Researcher: How does a small protein grip a long helical surface where hydrophobic side chains lie among charged and polar ones? It has to cover the greasy patches without stranding a charge away from water. Here the target is a t-SNARE coiled-coil homology domain-containing protein from Zooshikellaceae, and the design is a 78-residue minibinder with two helices joined by a loop.

Target sequence: MATIRWSLSRQSQLLQQGAEARILEVSNKLEVLHNDFKTIIQQQGKHLHEIDKQLLNYQTQVAETYMKKHDCQSQFRVVESKIDNISNEAKSYHKDVLSRIDRLAS

Starting binder: MLSEEERKREKELERKRAKEILDRFDKDLDEREEQVEKVRELNENSPVPSEKPVDAADDLLDMHKELYEKAKKVFGVD

The two are predicted to dock like this:
């Protein structure tokens, strides 16, 4: 009787310790995912702000230089190239974050 | 191994954390939509309007929505 009760009490203690460790592991995993999602949300806002900045700077340059419309189109190609770079960086970062999330979720 | 009550606690913790993340996505979605509308307005007032800045901004908004759907799947929250 005493041996069986001791064994059952020990088994119950080990199960509780295992459950507490799993809860902590889940909490840590969620914190990492939370930080990853927070970071990409902030980076998306930053990328949108960079696009706004490129458009505003271009419009200011055109107003200051009094350029003809077809000359504006040629100079705007530089702005379009900068926007392509911003978009490609965002897509690459987005892909990398999705891959990392998939590894954590598996 | 785990008791039914302990499994319920693990699920409740996951749901609480997921709700925090999803609420953040919902809050920021409105801000992202406002940023996209700013890009659209700047482009419409441009001396040389182009679809490229608007397309790039729309793609970023789509990425936000894709991440939102991914978060719902990962955390098991509908």
């Amino acid at each position: 009787m005493a041996t069986i009760r001791w064994s059952l009490s020990r088994q119950s203690q080990l199960l509780q310790q295992g459950a507490e460790a799993r809860i902590l592991e889940v909490s840590n995993k969620l914190e990492v995912l939370h930080n990853d999602f927070k970071t990409i949300i902030q980076q998306q806002g930053k990328h949108l702000h960079e696009i706004d900045k490129q458009l505003l700077n271009y419009q200011t340059q055109v107003a200051e230089t009094y350029m003809k419309k077809h000359d504006c189109q040629s100079q705007f190609r530089v702005v379009e190239s900068k926007i392509d770079n911003i978009s490609n960086e965002a897509k690459s970062y987005h892909k990398d974050v999705l891959s990392r999330i998939d590894r954590l979720a598996s | 191994m785990l008791s039914e009550e302990e499994r319920k606690r693990e699920k409740e913790l996951e749901r609480k954390r997921a709700k925090e993340i999803l609420d953040r996505f919902d809050k920021d979605l409105d801000e992202r939509e406002e940023q996209v509308e700013k890009v659209r307005e700047l482009n419409e007032n441009s001396p040389v309007p182009s679809e490229k800045p608007v397309d790039a901004a729309d793609d970023l908004l789509d990425m936000h929505k894709e991440l939102y759907e991914k978060a719902k799947k990962v955390f098991g929250v509908d």

Modeller: All structures and outcomes here are computed, so they describe predicted interface quality and have no experimental support. Each mutant is compared with the parent, the best binder design up to that point.

Researcher: What does E10Q/L60F do to the starting design?

Modeller: It ranks far better and becomes the parent. On binder helix 2, L60 touches target H47 and L48. F60 keeps both, reaches target I86 and A90, and makes a backbone hydrogen bond to target Q44. The larger ring plausibly bridges the two target helices. Q10, on helix 1, brushes target R22, E25 and V26, where E10 has no steady contact. The mutations come together, so neither gets sole credit.

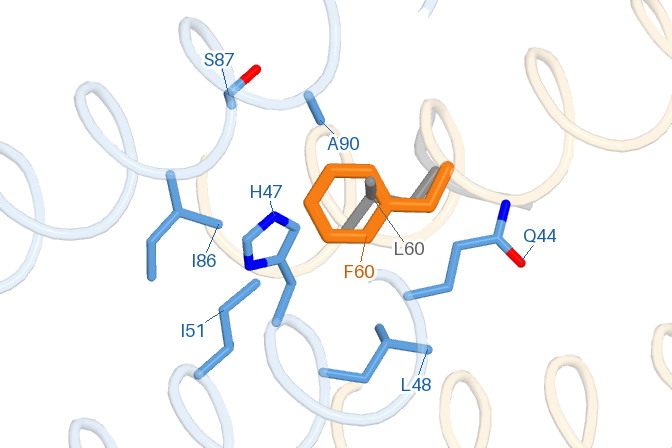
L60F beside target Q44, H47, L48, I86 and A90, with the old side chain gray, the new one orange and target residues blue. Each close-up shows one of several predicted models, with close polar atoms joined by dashes; the text goes by what most predictions agree on, which may be fewer bonds.

Researcher: And D28E/M63Q?

Modeller: Predicted affinity increases, and both mutations carry forward. On helix 1, E28 rests against target I41 as D28 does. On helix 2, M63 touches target A90, K91 and H94, while Q63 keeps only H94. Glutamine may suit this partly polar spot, but the contacts don't explain the gain.

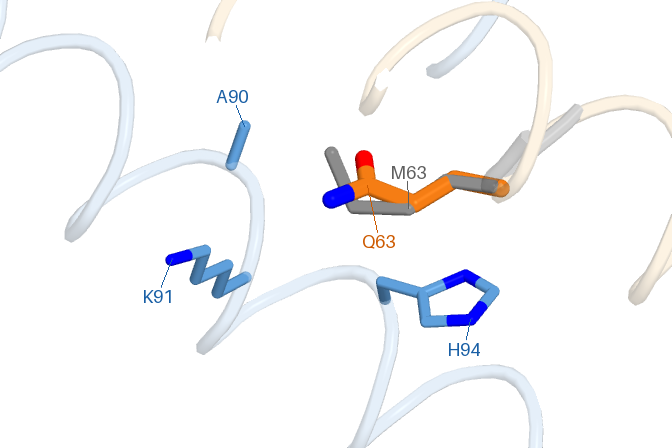
M63Q with target A90, K91 and H94.

Researcher: What about E28P?

Modeller: It ranks worse, so E28 stays. Proline still touches target I41, but it lacks the backbone NH needed for helical hydrogen bonding and probably distorts helix 1. Nearby, binder F25 loses contact with target I40.

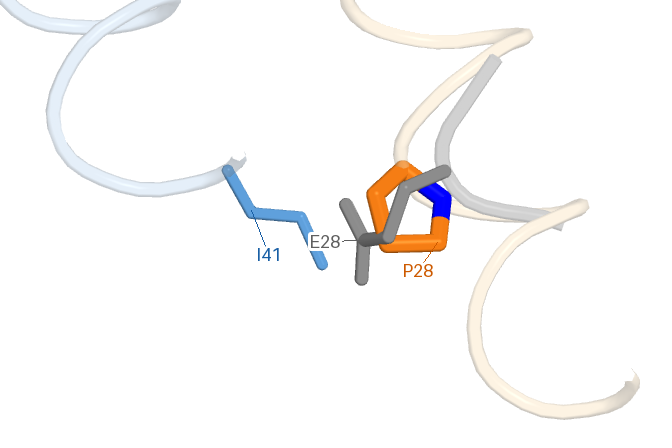
E28P next to target I41.

Researcher: How does E66D fare?

Modeller: It ranks about the same, and the parent is kept. The shorter acid on helix 2 retains the hydrogen bond and packing with target H94 but no longer reaches target L98, suggesting that this particular contact adds little.

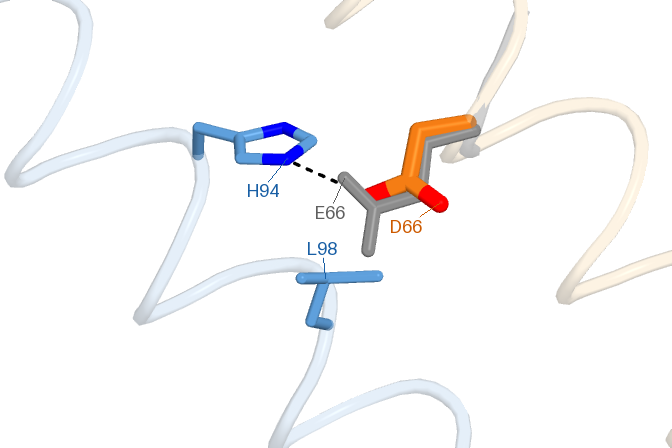
E66D with target H94 and L98.

Researcher: What happens with K52Y/L67I?

Modeller: The mutant ranks far worse and is dropped, with no reliable placement on the target. In the parent's helix 2, K52 forms a salt bridge with target D84, and L67 nestles among target F37, I40, H94, V97 and L98. Tyrosine removes the charge, and isoleucine moves the branch closer to the backbone. Either could be responsible.

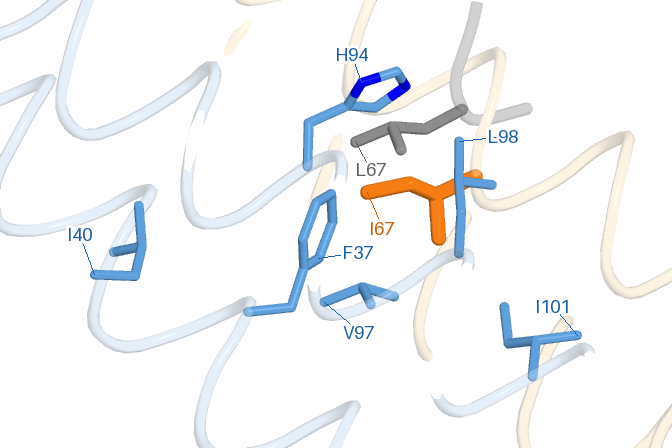
L67I among target F37, I40, H94, V97, L98 and I101.

Researcher: And L42R, toward the end of helix 1?

Modeller: Predicted affinity decreases sharply, so leucine stays. L42 lies against target D52 and L55, with a backbone hydrogen bond to target Q59. Arginine gains a salt bridge to D52 and touches target L55 and L56, but that hydrogen bond goes, as does the distant salt bridge from binder E14 to target K29. The new charge pair apparently cannot make up for a less favorable seating of the helix.

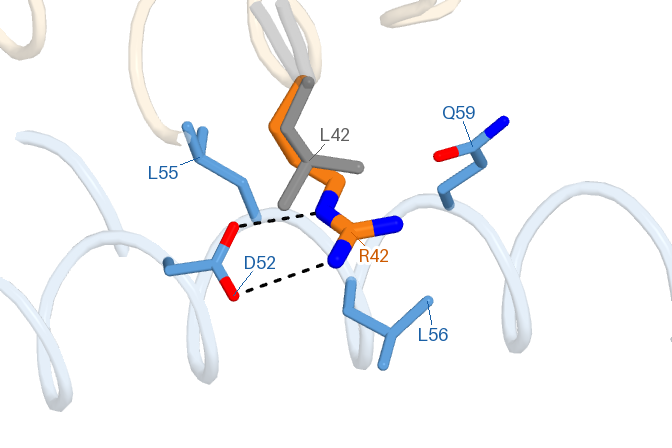
L42R with target D52, L55, L56 and Q59.

Researcher: What does S50K/F75D give?

Modeller: It ranks far worse, and the parent stands. No dependable complex emerges, so only the old contacts offer clues. Loop residue S50 touches target F76 and hydrogen-bonds to target E80, while F75 on helix 2 lies against target K29, L30, L33 and L104. Aspartate among those leucines is probably costly, though the lysine may hurt too.

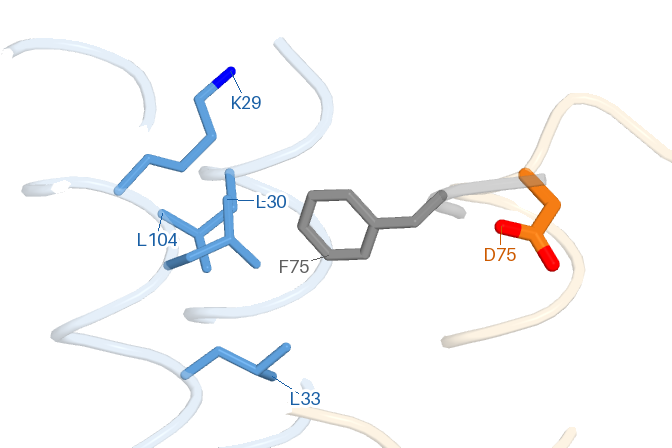
F75D laid onto the parent's pose, near target K29, L30, L33 and L104.

Researcher: How about R32Q/F60L?

Modeller: This pair ranks far worse and is discarded, its binding mode uncertain. In the parent, R32 on helix 1 hydrogen-bonds to the backbone of target I41, and F60 spans from target Q44 and L48 to I86 and A90. Both replacements have less reach, but their effects can't be separated here.

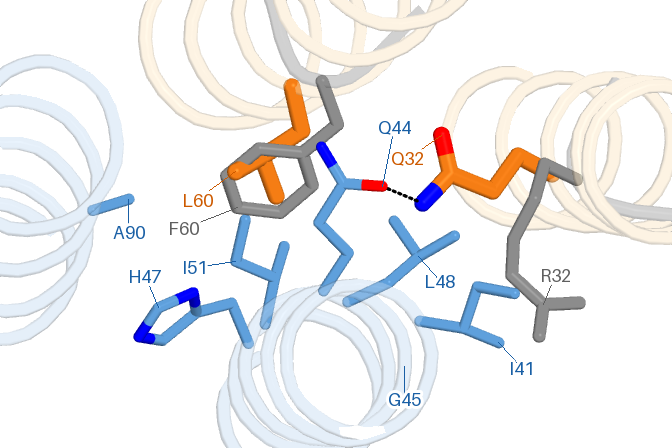
R32Q/F60L with target I41, Q44, H47, L48 and A90.

Researcher: What about S46L in the connecting loop?

Modeller: It is predicted to bind more tightly and becomes the parent. Serine only grazes target Y58 and Q59, whereas leucine settles against target L55, Y58 and F76. As the only mutation it earns the credit, probably by covering a hydrophobic patch that serine leaves open.

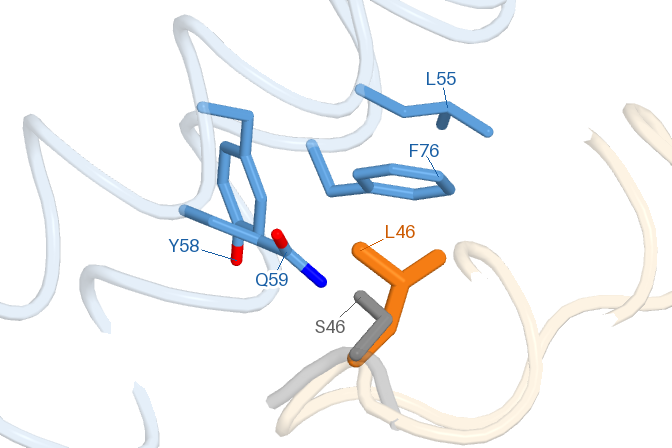
S46L with target L55, Y58, Q59 and F76.

Researcher: And K38D/S50T?

Modeller: It ranks far worse, yields no trustworthy pose and is set aside. K38 on helix 1 lightly touches target D52, so aspartate there could be repelled. Threonine keeps the hydroxyl that binder S50 offers to target E80, but its extra methyl might crowd the loop beside target F76. Neither explanation is isolated.

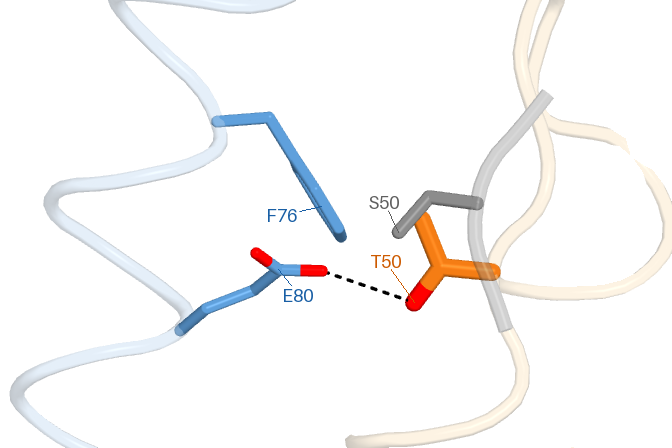
S50T beside target F76 and E80.

Researcher: What does R32V do?

Modeller: It ranks far worse, with no convincing bound arrangement, so arginine stays. Valine cannot replace the side-chain hydrogen bond to the backbone of target I41, may fall short of target Q44, and is less favorable in a helix. This single mutation shows that the position matters to the prediction, though not which effect dominates.

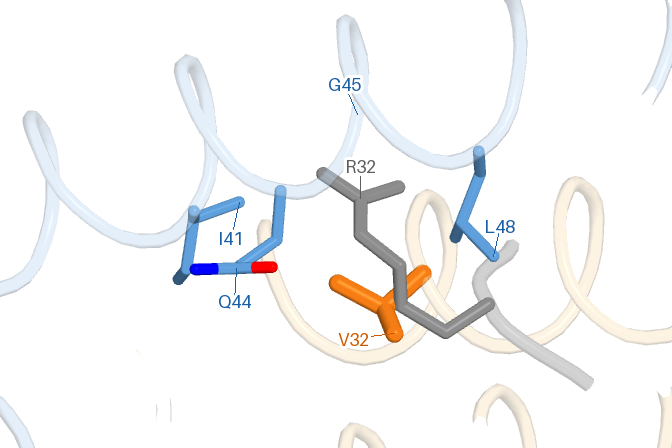
R32V with target I41, Q44, G45 and L48.

Researcher: How does L2F/L22M compare?

Modeller: It is predicted to bind much more weakly and is not kept. In the binder's N-terminal loop, L2 touches target R22, while F2 meets target Q16 and I23 instead. On helix 1, L22 touches target F37, but M22 finds no steady partner. Binder L13 and E14 also lose target V26, suggesting that this end of the helix shifts.

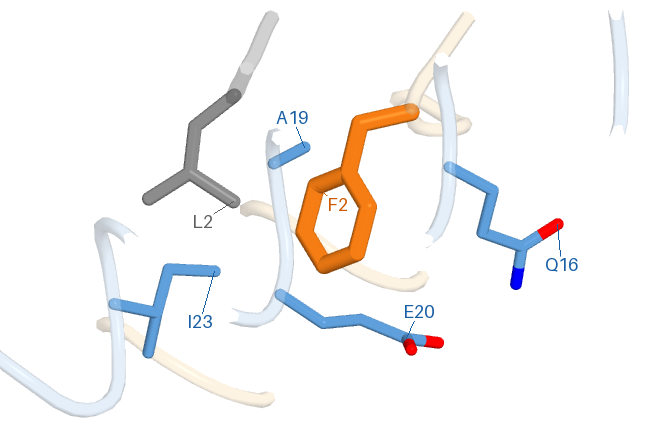
L2F near target Q16, A19, E20 and I23, with the old binder laid onto the new pose.

Researcher: And L2I/K70M?

Modeller: Predicted affinity decreases greatly, leaving the parent in place. I2 gives up target R22 and only skims target Q16 and A19. On helix 2, methionine preserves the contacts of K70 with target L98 and I101 but loses its salt bridge to target D102. Lysine seems suited to both jobs, although the other mutation may share the blame.

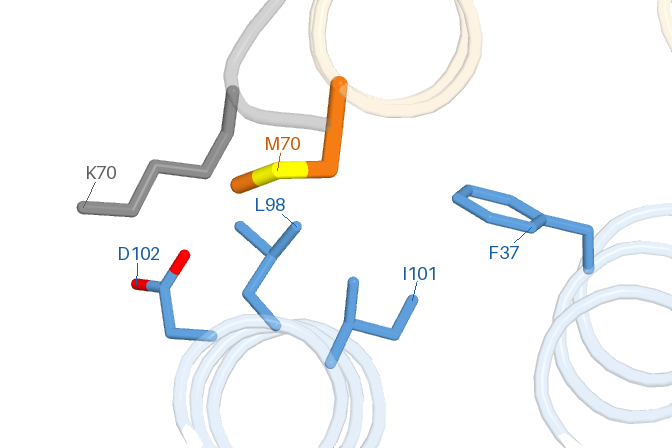
K70M with target F37, L98, I101 and D102.

Researcher: What about F60S/H64S, both on helix 2?

Modeller: The mutant ranks far worse and is dropped. Both serines hydrogen-bond to target Q44, so polar links survive at both positions. What vanishes is the ring's packing against target H47, L48, I86 and A90. Hydrogen bonds appear to be a poor substitute for that bulk, though losing the histidine may also count.

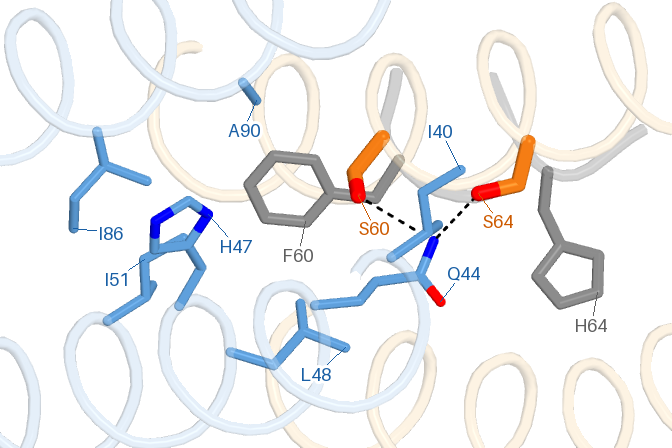
F60S/H64S with target Q44, H47, L48, I86 and A90.

Researcher: What comes of I21T/H64V?

Modeller: It is predicted to bind far more weakly, so neither mutation is kept. I21 on helix 1 contacts target L30, L33, H34 and F37, while the smaller, more polar threonine retains only H34. V64 touches target Q44 but cannot make the histidine's hydrogen bond. Both losses plausibly contribute, despite new polar contacts near the start of helix 1.

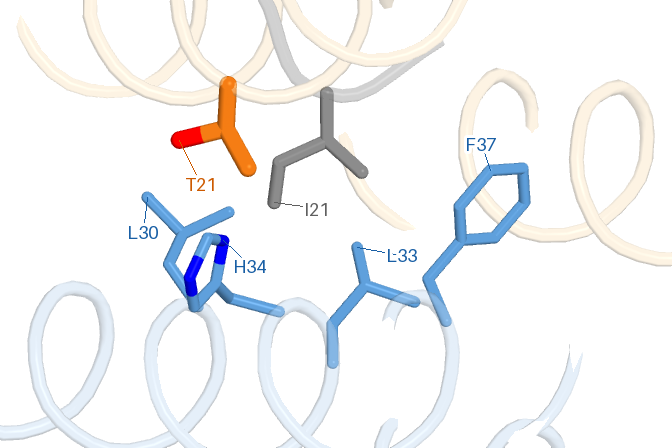
I21T with target L30, L33, H34 and F37.

Researcher: And E14N/L46R?

Modeller: It ranks far worse and is discarded, without a well-defined complex. Asparagine removes the charge that E14 on helix 1 pairs with target K29. Arginine brings a charge to the loop position facing target L55, Y58 and F76. Either mismatch could account for the result.

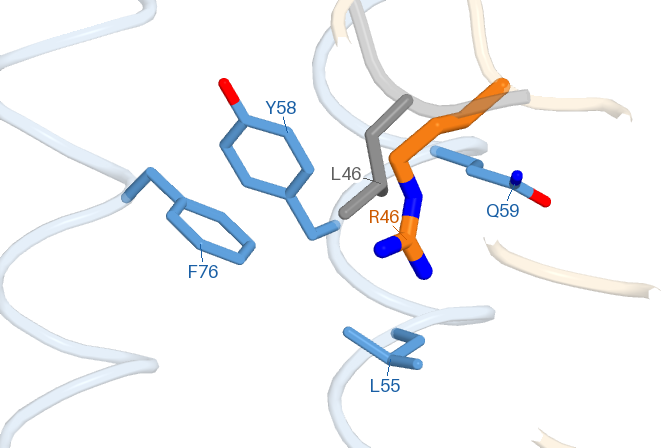
L46R laid onto the parent's pose, near target L55, Y58, Q59 and F76.

Researcher: How does F25I/E28K fare?

Modeller: It also ranks far worse, its position on the target unresolved, and the parent remains. On helix 1, F25 covers target F37, I40 and I41, and E28 also touches I41. Isoleucine may not fill the ring's space, and lysine reverses a neighboring charge, but their shares are unknown.

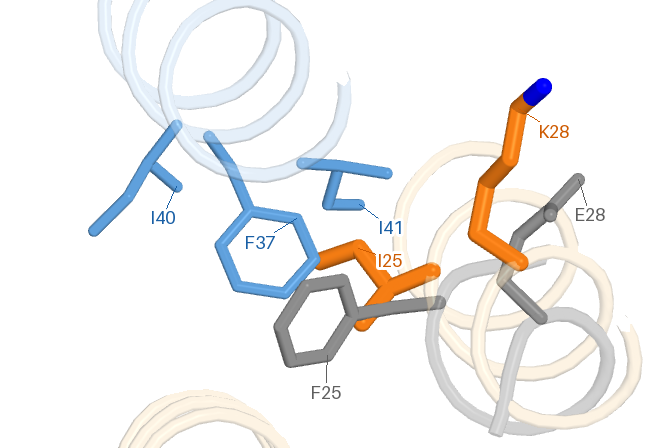
F25I/E28K with target F37, I40 and I41.

Researcher: What about P47Y/E66L?

Modeller: Predicted affinity decreases, so the pair is left behind. Loop residue P47 touches target Y58 and V62, and tyrosine trades Y58 for target C72. Binder L46 loses Y58 as well, so proline may help shape the loop. L66 still touches target H94 but loses the hydrogen bond that both glutamate and aspartate make, another possible cost.

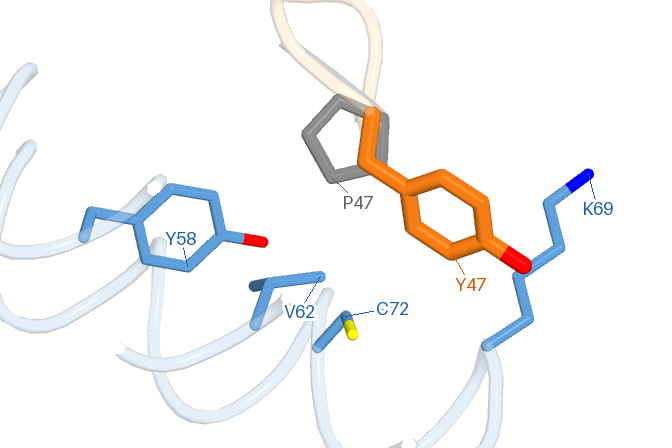
P47Y with target Y58, V62, K69 and C72.

Researcher: And A71K?

Modeller: It ranks far worse, with no credible docking, and alanine stays. A71 on helix 2 sits directly against target F37. A long, charged side chain probably finds neither room nor enough water there.

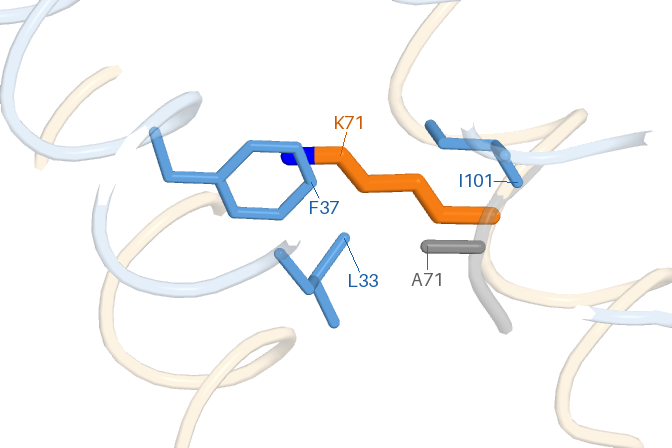
A71K laid onto the parent's pose, near target L33, F37 and I101.

Researcher: Which design is best overall?

Modeller: The one carrying E10Q/D28E/S46L/L60F/M63Q. It ranks far better than the start, and its interface is predicted with confidence.

Final binder: MLSEEERKRQKELERKRAKEILDRFDKELDEREEQVEKVRELNENLPVPSEKPVDAADDFLDQHKELYEKAKKVFGVD

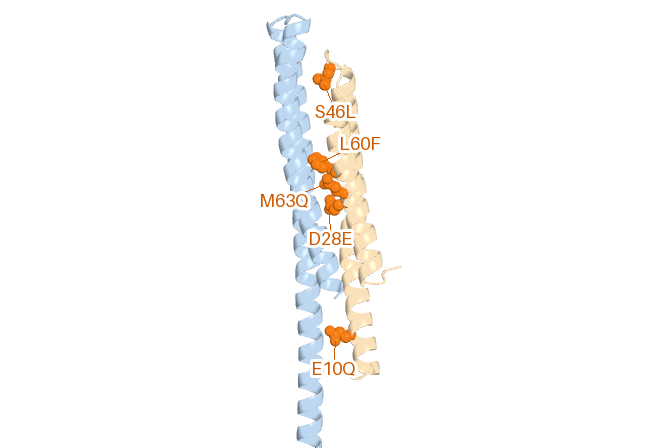
The final complex, with the target pale blue, the binder pale orange and side chains that differ from the start as orange spheres.

Researcher: So what does this target want from a binder?

Modeller: The predictions favor hydrophobic coverage along both binder helices and the loop. The clearest single gain is L46 against target L55, Y58 and F76. Single mutations also support keeping a long hydrogen-bond donor at R32, leucine at position 42 and a small side chain at A71.

Paired mutations suggest, less firmly, an aromatic F60 bridging the target helices, I21, F25 and L67 around target F37, and F75 by target L30 and L104. The favored design flanks these with salt bridges from binder E14, K52 and K70 to target K29, D84 and D102, respectively. It also keeps hydrogen bonds from binder S50, H64 and E66 to target E80, Q44 and H94, with aspartate serving about equally at 66.

The predictions argue against proline in the middle of helix 1, charges on hydrophobic patches, and shrinking well-packed side chains, even when the replacement offers a new salt bridge or hydrogen bond.